Interviewer: The target is a glutaredoxin domain-containing protein from Flavobacteriaceae: MKKSTAIILFLMLCLGQQLSAQQNQSKTTPVSEKKVMIVYGSDECHHCTDTKKYLKENNIEFVFYDIDKNQEALKEMLFKLKNANISLNNLSIPVIDKQGVIFTNDIPFEAFLKKLN

The starting nanobody, numbered sequentially, is: EVQLVESGGGVVQPGGSLRLSCAASGFAVSRVTMYWYRQAAGIERELIAAILASGSTFYVDSVKGRFTISRDNSENTMYLQMNSLRAEDTGLYYCARINGGSGGSSDEEATKFSWGQGTLVTVSS

In silico complex, binder last:
Amino acid sequence: MKKSTAIILFLMLCLGQQLSAQQNQSKTTPVSEKKVMIVYGSDECHHCTDTKKYLKENNIEFVFYDIDKNQEALKEMLFKLKNANISLNNLSIPVIDKQGVIFTNDIPFEAFLKKLN
Amino acid sequence: EVQLVESGGGVVQPGGSLRLSCAASGFAVSRVTMYWYRQAAGIERELIAAILASGSTFYVDSVKGRFTISRDNSENTMYLQMNSLRAEDTGLYYCARINGGSGGSSDEEATKFSWGQGTLVTVSS
Repeated sequence: MKKSTAIILFLMLCLGQQLSAQQNQSKTTPVSEKKVMIVYGSDECHHCTDTKKYLKENNIEFVFYDIDKNQEALKEMLFKLKNANISLNNLSIPVIDKQGVIFTNDIPFEAFLKKLN
Repeated sequence: EVQLVESGGGVVQPGGSLRLSCAASGFAVSRVTMYWYRQAAGIERELIAAILASGSTFYVDSVKGRFTISRDNSENTMYLQMNSLRAEDTGLYYCARINGGSGGSSDEEATKFSWGQGTLVTVSS
């Protein structure tokens, strides 16, 4: 597990080779390629649906994983929360990974949405 | 309103078995991921198992192979079969669903989850 995340990178002391890899880029892609936002949630969750609507209306790119249907997404979400020292005790969805910063829907929803910008 | 009621705890010897039940109302257990947590004295509740709407299951390493989560949709009830119990399994066991949070646009987010009283499992040596 740890390795998988570390490897991500990069790092590996490897450094960057970055960018060789990926996304249809031209080489003008910024050096620190930013990952798209990941939203972990459920279609049964109104705040999750409203979050997707907000992101689309504001032209913010994201990937949505439904943790009620996708076991690997659930495991990934739980792993990220644990690594961020976020308690699973009163966890609320959606859970956001905004370029490695993990946070949850644990404040008033309008304030939560503002954190997505 | 979502309600979850745990039952089935008791005192067992190491190596014994128990089956816990989680009766749900206010939503269908088949539509969302359901979870089991446990709390030993002096420690924060920890998630130990989940069953997704799809029926897939997840277990933390400390219970994998010994505990089995399941559900009966016609009774709207989730179960935790606990086998090969150990002293460190002693604690209060709670069921849960994760909800969409509070605040914002609607109280009807199906998010009014409150922890139940739990069901006590004691594994006595």

Designer: All structures and binding effects here are computed predictions, not experimental findings.

Interviewer: In CDR2, Leu52 rests against target Asp68, Lys69, Asn70, Gln71 and Leu74. Is binding up, down or flat after L52S?

Designer: Down, in the prediction. Serine hydrogen-bonds to the target's Asp68 backbone but loses the other four residues, probably because it is too short. Binder Thr33 also loses hydrogen bonds.

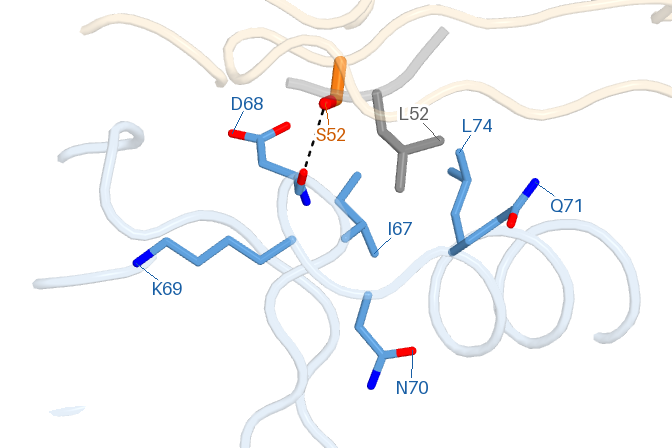
L52S, with the old side chain gray, the new one orange, and target residues Ile67 to Gln71 and Leu74 blue. Only one of the repeated predictions is pictured each time, with dashes for its possible hydrogen bonds; only those that persist from model to model count as bonds in the text.

Interviewer: Thr33 in CDR1 hydrogen-bonds to target Asp68 and the Ile67 backbone. Is binding diminished in the T33W mutant?

Designer: Yes, predicted binding is greatly diminished. The mutant cannot be placed reliably, so I can only infer that tryptophan is too bulky for this polar site.

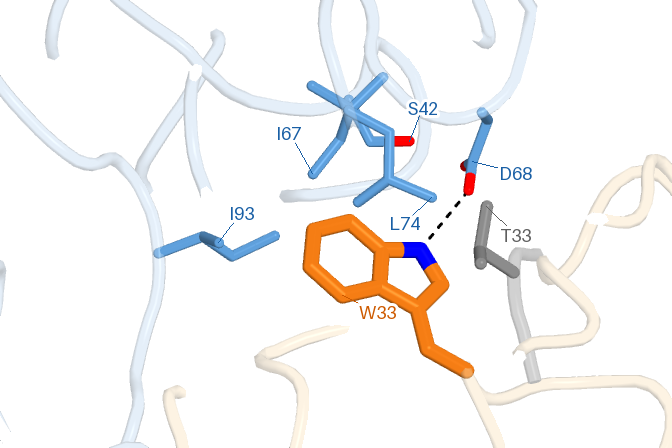
T33W near target Ile67, Asp68 and Leu74.

Interviewer: Phe58 in CDR2 lies against target Lys75 and Leu78. Does F58H give the target a stronger partner?

Designer: Yes, a stronger predicted partner, so F58H carries forward. Histidine keeps only the Lys75 contact. A smaller ring may fit this helix more easily, though the contacts don't explain the gain.

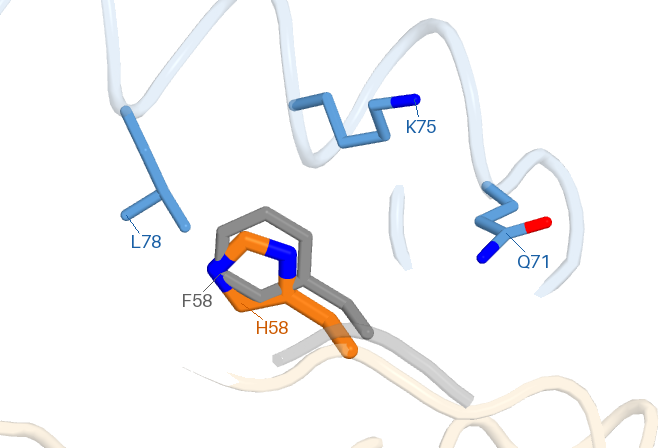
F58H beside target Gln71, Lys75 and Leu78.

Interviewer: Val32 in CDR1 touches target Glu44. Would I regret ordering V32S?

Designer: Probably; modelled binding is worse than for the best design so far. Serine only grazes target Asp68, and binder Arg31 no longer packs against Glu44. Valine's branched side chain may support that patch.

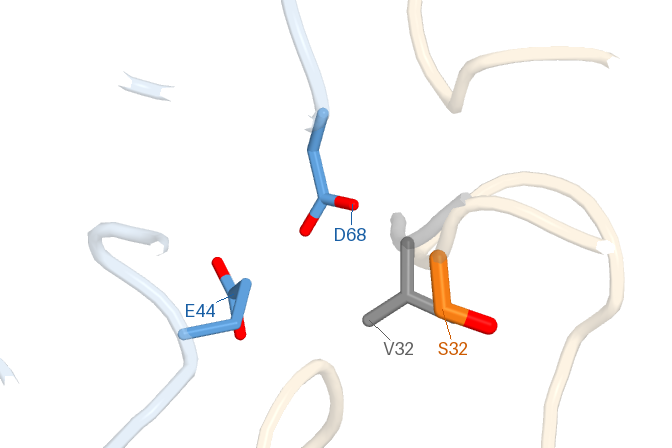
V32S with target Glu44 and Asp68.

Interviewer: Leu52 spans its five target residues, while Ile98 in CDR3 meets target Leu91 and Ile93. Up, down or flat after L52I with I98L?

Designer: Predicted binding is down. Leu98 keeps both partners, but Ile52 loses target Leu74. Branching nearer the backbone may shorten its reach, although neither mutation can be blamed alone.

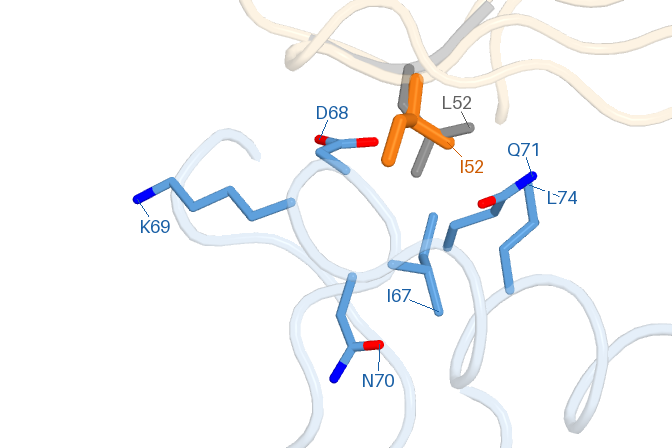
L52I among target Asp68, Gln71 and Leu74.

Interviewer: Ser56 in CDR2 contacts target Gln71, and Phe113 in CDR3 has no consistent partner. Is binding diminished with S56G and F113L?

Designer: No, it is predicted to be enhanced, and both carry forward. Gly56 only brushes Gln71, while Leu113 settles against target Leu91. Binder Tyr35 also gains Leu91, and His58 reaches target Leu78. Better hydrophobic packing is a plausible reason, but the credit belongs to the pair.

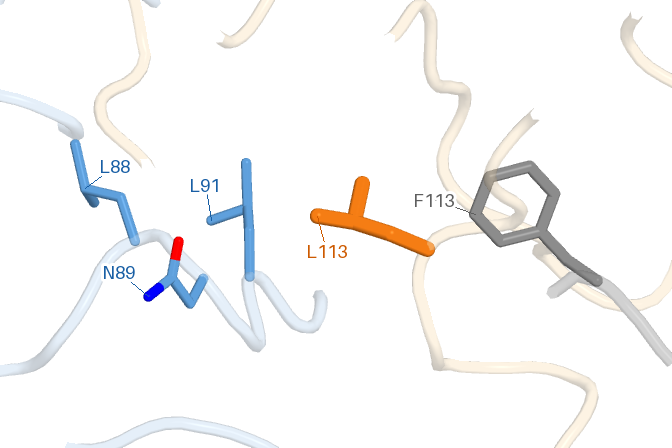
F113L near target Leu88, Asn89 and Leu91, with the old binder overlaid on the new pose.

Interviewer: Leu52 still covers target Asp68 through Gln71, plus Leu74. Does L52F make a stronger partner than the best design so far?

Designer: No, a far weaker one in the model. Phenylalanine touches target Ile67, Gln71 and Leu74 but leaves Asp68 through Asn70, and binder Ser54 loses its hold on Asp68 and Lys69. The rigid ring probably pushes CDR2 off that loop.

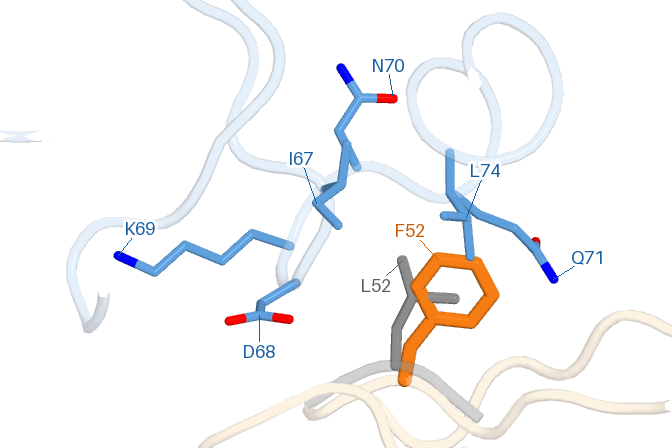
L52F alongside target Ile67 to Gln71 and Leu74.

Interviewer: Val32 sits against target Glu44, and Gly101 in CDR3 skims target His46. Would I regret ordering V32Y with G101N?

Designer: Probably; expected binding gets worse. Asn101 contacts target Glu44 through His46 and hydrogen-bonds to that backbone, but Tyr32 hardly meets Glu44 or Asp68. Losing valine's packing may outweigh the new bonds, though the two effects aren't separated.

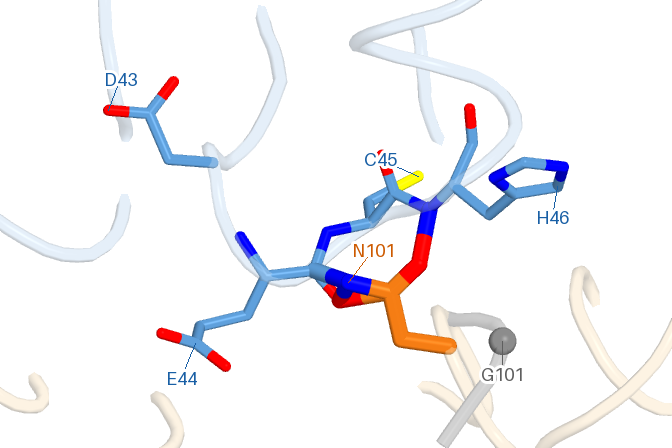
G101N by target Glu44, Cys45 and His46.

Interviewer: Thr33 holds target Ile67 and Asp68 through hydrogen bonds. Up, down or flat after T33N?

Designer: Sharply down, by prediction. Asparagine keeps the bonds involving backbone atoms but loses the side-chain bond to Asp68, and binder Leu52 slips off target Lys69. Threonine's short reach and hydroxyl seem closely matched to this site.

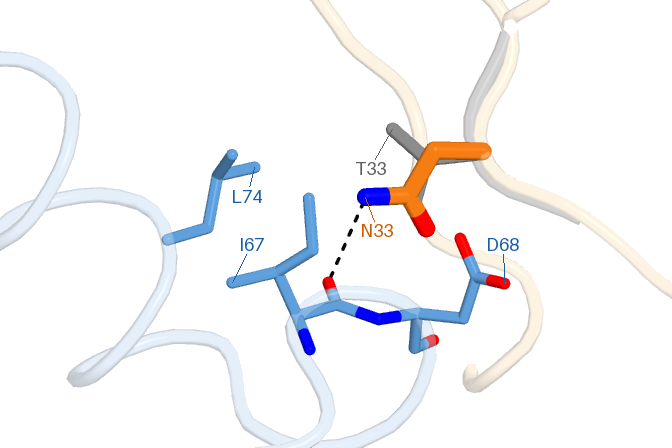
T33N near target Ile67, Asp68 and Leu74, with the old binder overlaid on the new pose.

Interviewer: Ala53 in CDR2 nestles against target Asp68, bonding backbone to backbone, while Lys112 in CDR3 has no lasting contact. Is binding diminished with A53K and K112W?

Designer: Yes, heavily diminished in the model. Lys53 keeps Asp68 and adds a salt bridge to target Glu44, while Trp112 merely grazes the target. Binder Val32 loses Glu44, and framework contacts with target Leu88 and Asn89 are lost. Added bulk at either position may shift the binder, at a cost that one salt bridge cannot repay.

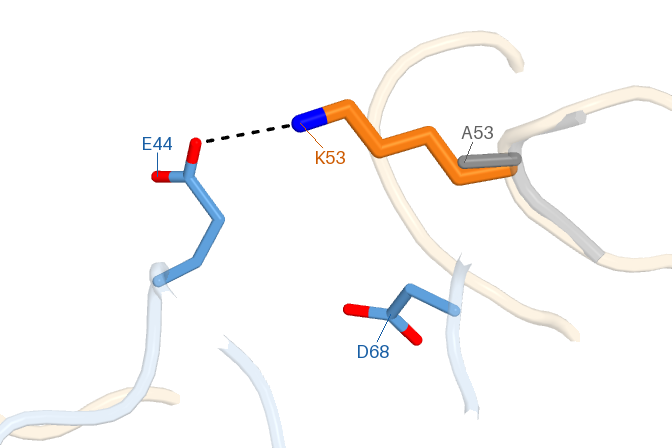
A53K with target Glu44 and Asp68.

Interviewer: Thr111 in CDR3 leans on target Asn105. Does T111L give the target a stronger partner?

Designer: No, a weaker one is predicted. Leucine keeps Asn105 and adds target Asp106 and Ile107, so the contacts don't explain the drop. Perhaps its bulk keeps the CDR3 backbone from approaching closely.

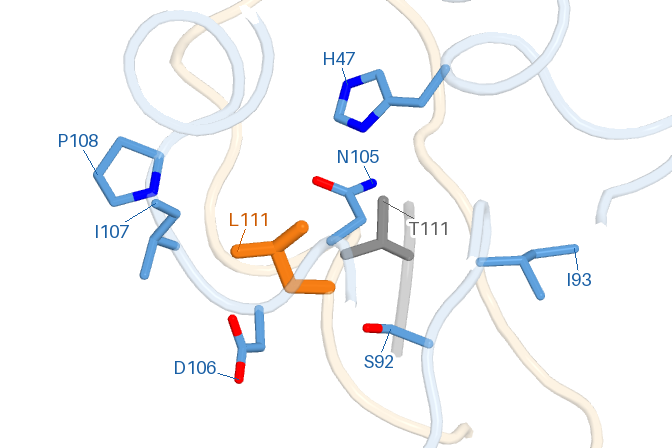
T111L beside target Asn105, Asp106 and Ile107.

Interviewer: His58 now rests on target Leu78. Would I regret ordering H58L?

Designer: Not really; computed binding is about unchanged, and histidine stays. Leucine trades Leu78 for target Gln71, Leu74 and Lys75, apparently an even exchange along the same helix.

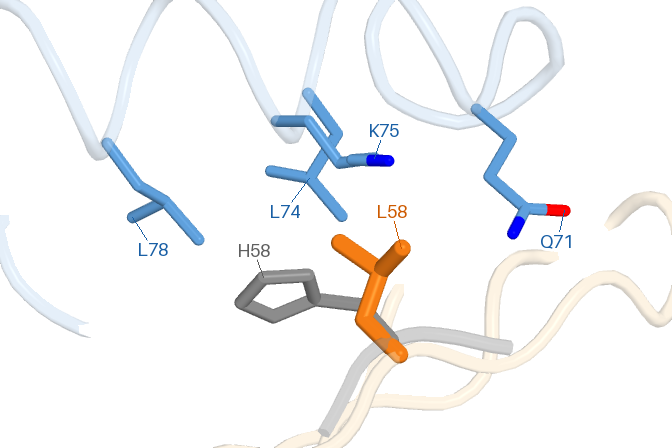
H58L facing target Gln71, Leu74, Lys75 and Leu78.

Interviewer: Back at Thr111, against target Asn105: up, down or flat after T111G?

Designer: Up, the model says, so T111G joins the best design so far. Gly111 forms a backbone-to-backbone hydrogen bond with target Ile93, and the backbones of binder Asp107 and Ala110 bond to target His47. Glycine's flexibility and lack of a side chain probably let CDR3 lie closer.

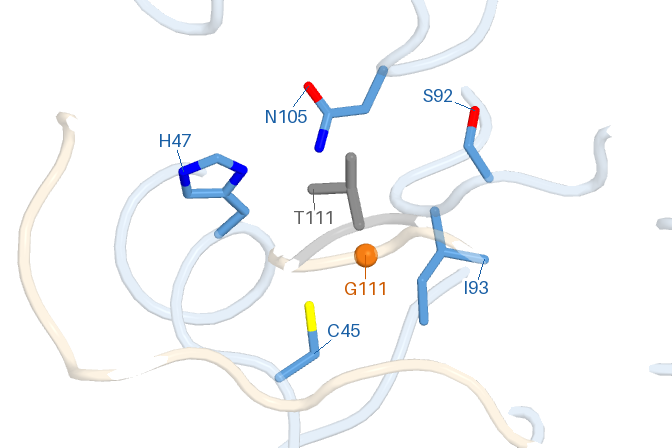
T111G near target His47, Ile93 and Asn105.

Interviewer: Ala110 in CDR3 touches target His47, and its backbone bonds to His47 and Asn105. Is binding diminished in the A110L mutant?

Designer: No, predicted binding is about the same, so alanine stays. Leucine makes the same contacts, which suggests the backbone does most of the work here.

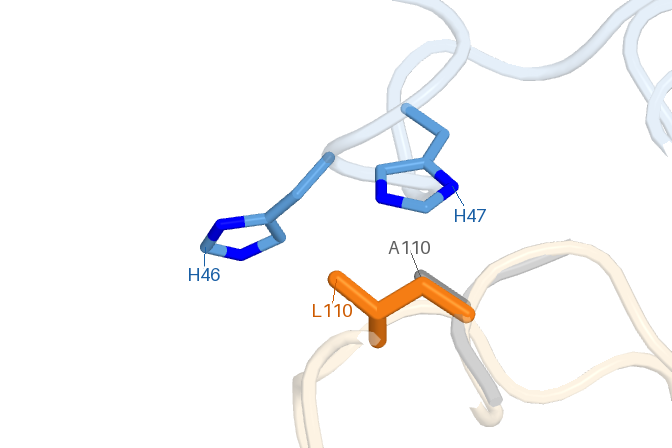
A110L next to target His46 and His47.

Interviewer: Tyr35 in CDR1 meets target Leu91. Does Y35W make a stronger partner?

Designer: No, an equivalent one by prediction, and tyrosine remains. Tryptophan adds target Leu74 and Leu78, but binder Leu47 loses target Leu88. Gains and losses across this hydrophobic surface may cancel.

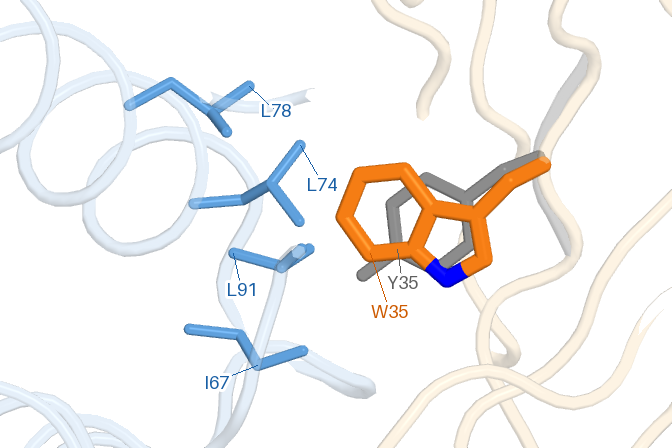
Y35W among target Leu74, Leu78 and Leu91.

Interviewer: Gly104 in CDR3 has no regular contact with the target. Would I regret ordering G104S?

Designer: Not really; modelled binding is essentially unchanged, and glycine stays. Serine only brushes target His46 and His47, probably too lightly to matter.

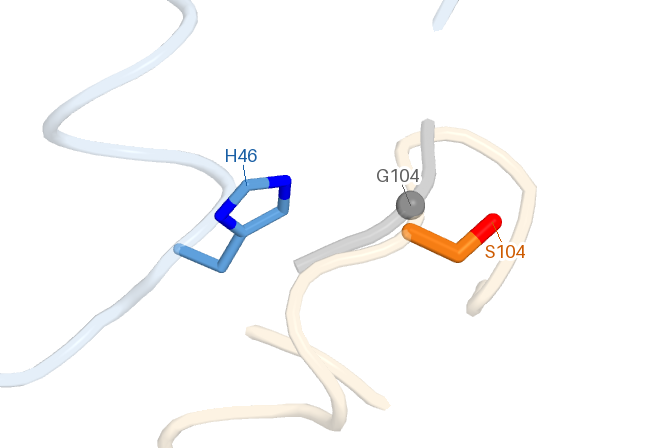
G104S near target His46.

Interviewer: Its neighbor Ser105 also lacks a stable partner. Up, down or flat after S105F?

Designer: Flat in the prediction, so serine stays. Phenylalanine reaches the target's Phe109, Glu110 and Leu113, and its backbone bonds to target His47. Those contacts bring no evident benefit, perhaps because pinning down a flexible loop has a cost.

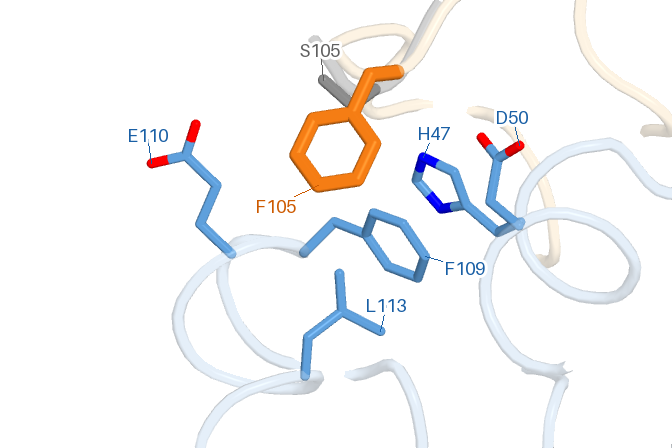
S105F with target His47, Phe109, Glu110 and Leu113.

Interviewer: Ala28 in CDR1 makes no sustained contact either. Is binding diminished in the A28T mutant?

Designer: No, expected binding stays level, and alanine is kept. Threonine finds no partner, so this position probably lies outside the interface.

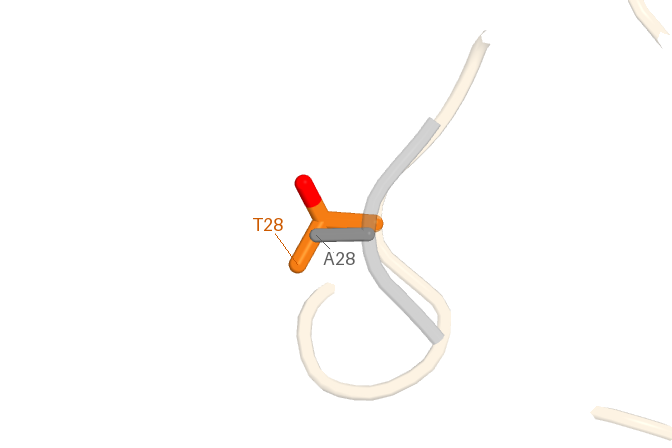
A28T, with no target residue close enough to draw.

Interviewer: Which design comes out best overall?

Designer: The one carrying S56G, F58H, T111G and F113L. It is predicted to bind far better than the start, with a confidently modelled interface. Its sequence is: EVQLVESGGGVVQPGGSLRLSCAASGFAVSRVTMYWYRQAAGIERELIAAILASGGTHYVDSVKGRFTISRDNSENTMYLQMNSLRAEDTGLYYCARINGGSGGSSDEEAGKLSWGQGTLVTVSS

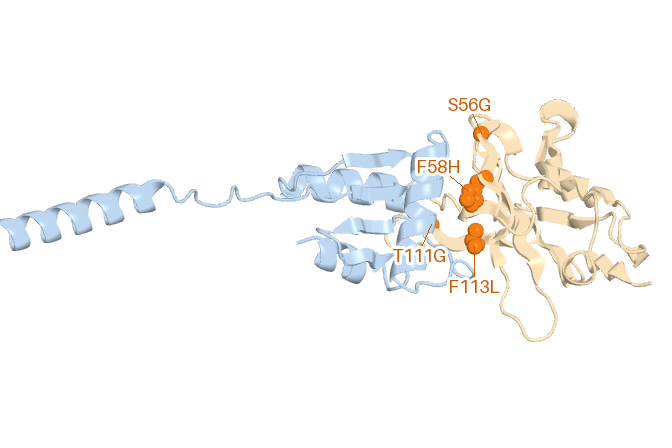
The whole final complex, with the target pale blue, the binder pale orange and the side chains that differ from the start as orange spheres.

Interviewer: What does this target want from a binder?

Designer: The predictions favor a precise fit around the target's Asp68 loop: threonine at binder position 33 for hydrogen bonds, leucine at 52 to span loop and helix, and backbone bonds from Ala53 and Ser54. Nearby, Val32 packs against target Glu44 while Arg31 supplies a salt bridge.

They also favor covering target Leu78, Leu88, Leu91 and Ile93 with aliphatic or aromatic side chains, here binder Tyr35, Tyr37, Leu47, His58, Ile98 and Leu113. Position 35 tolerates tryptophan, 58 tolerates leucine, and Leu113 is supported only together with Gly56. In CDR3, glycine at 111 appears to let the backbone bond to target Ile93 and His47.

The predictions argue against replacing Val32, Thr33 or Leu52, and against bulk at 111 or at 53 and 112 together. Extra contacts alone are no sign of better predicted binding.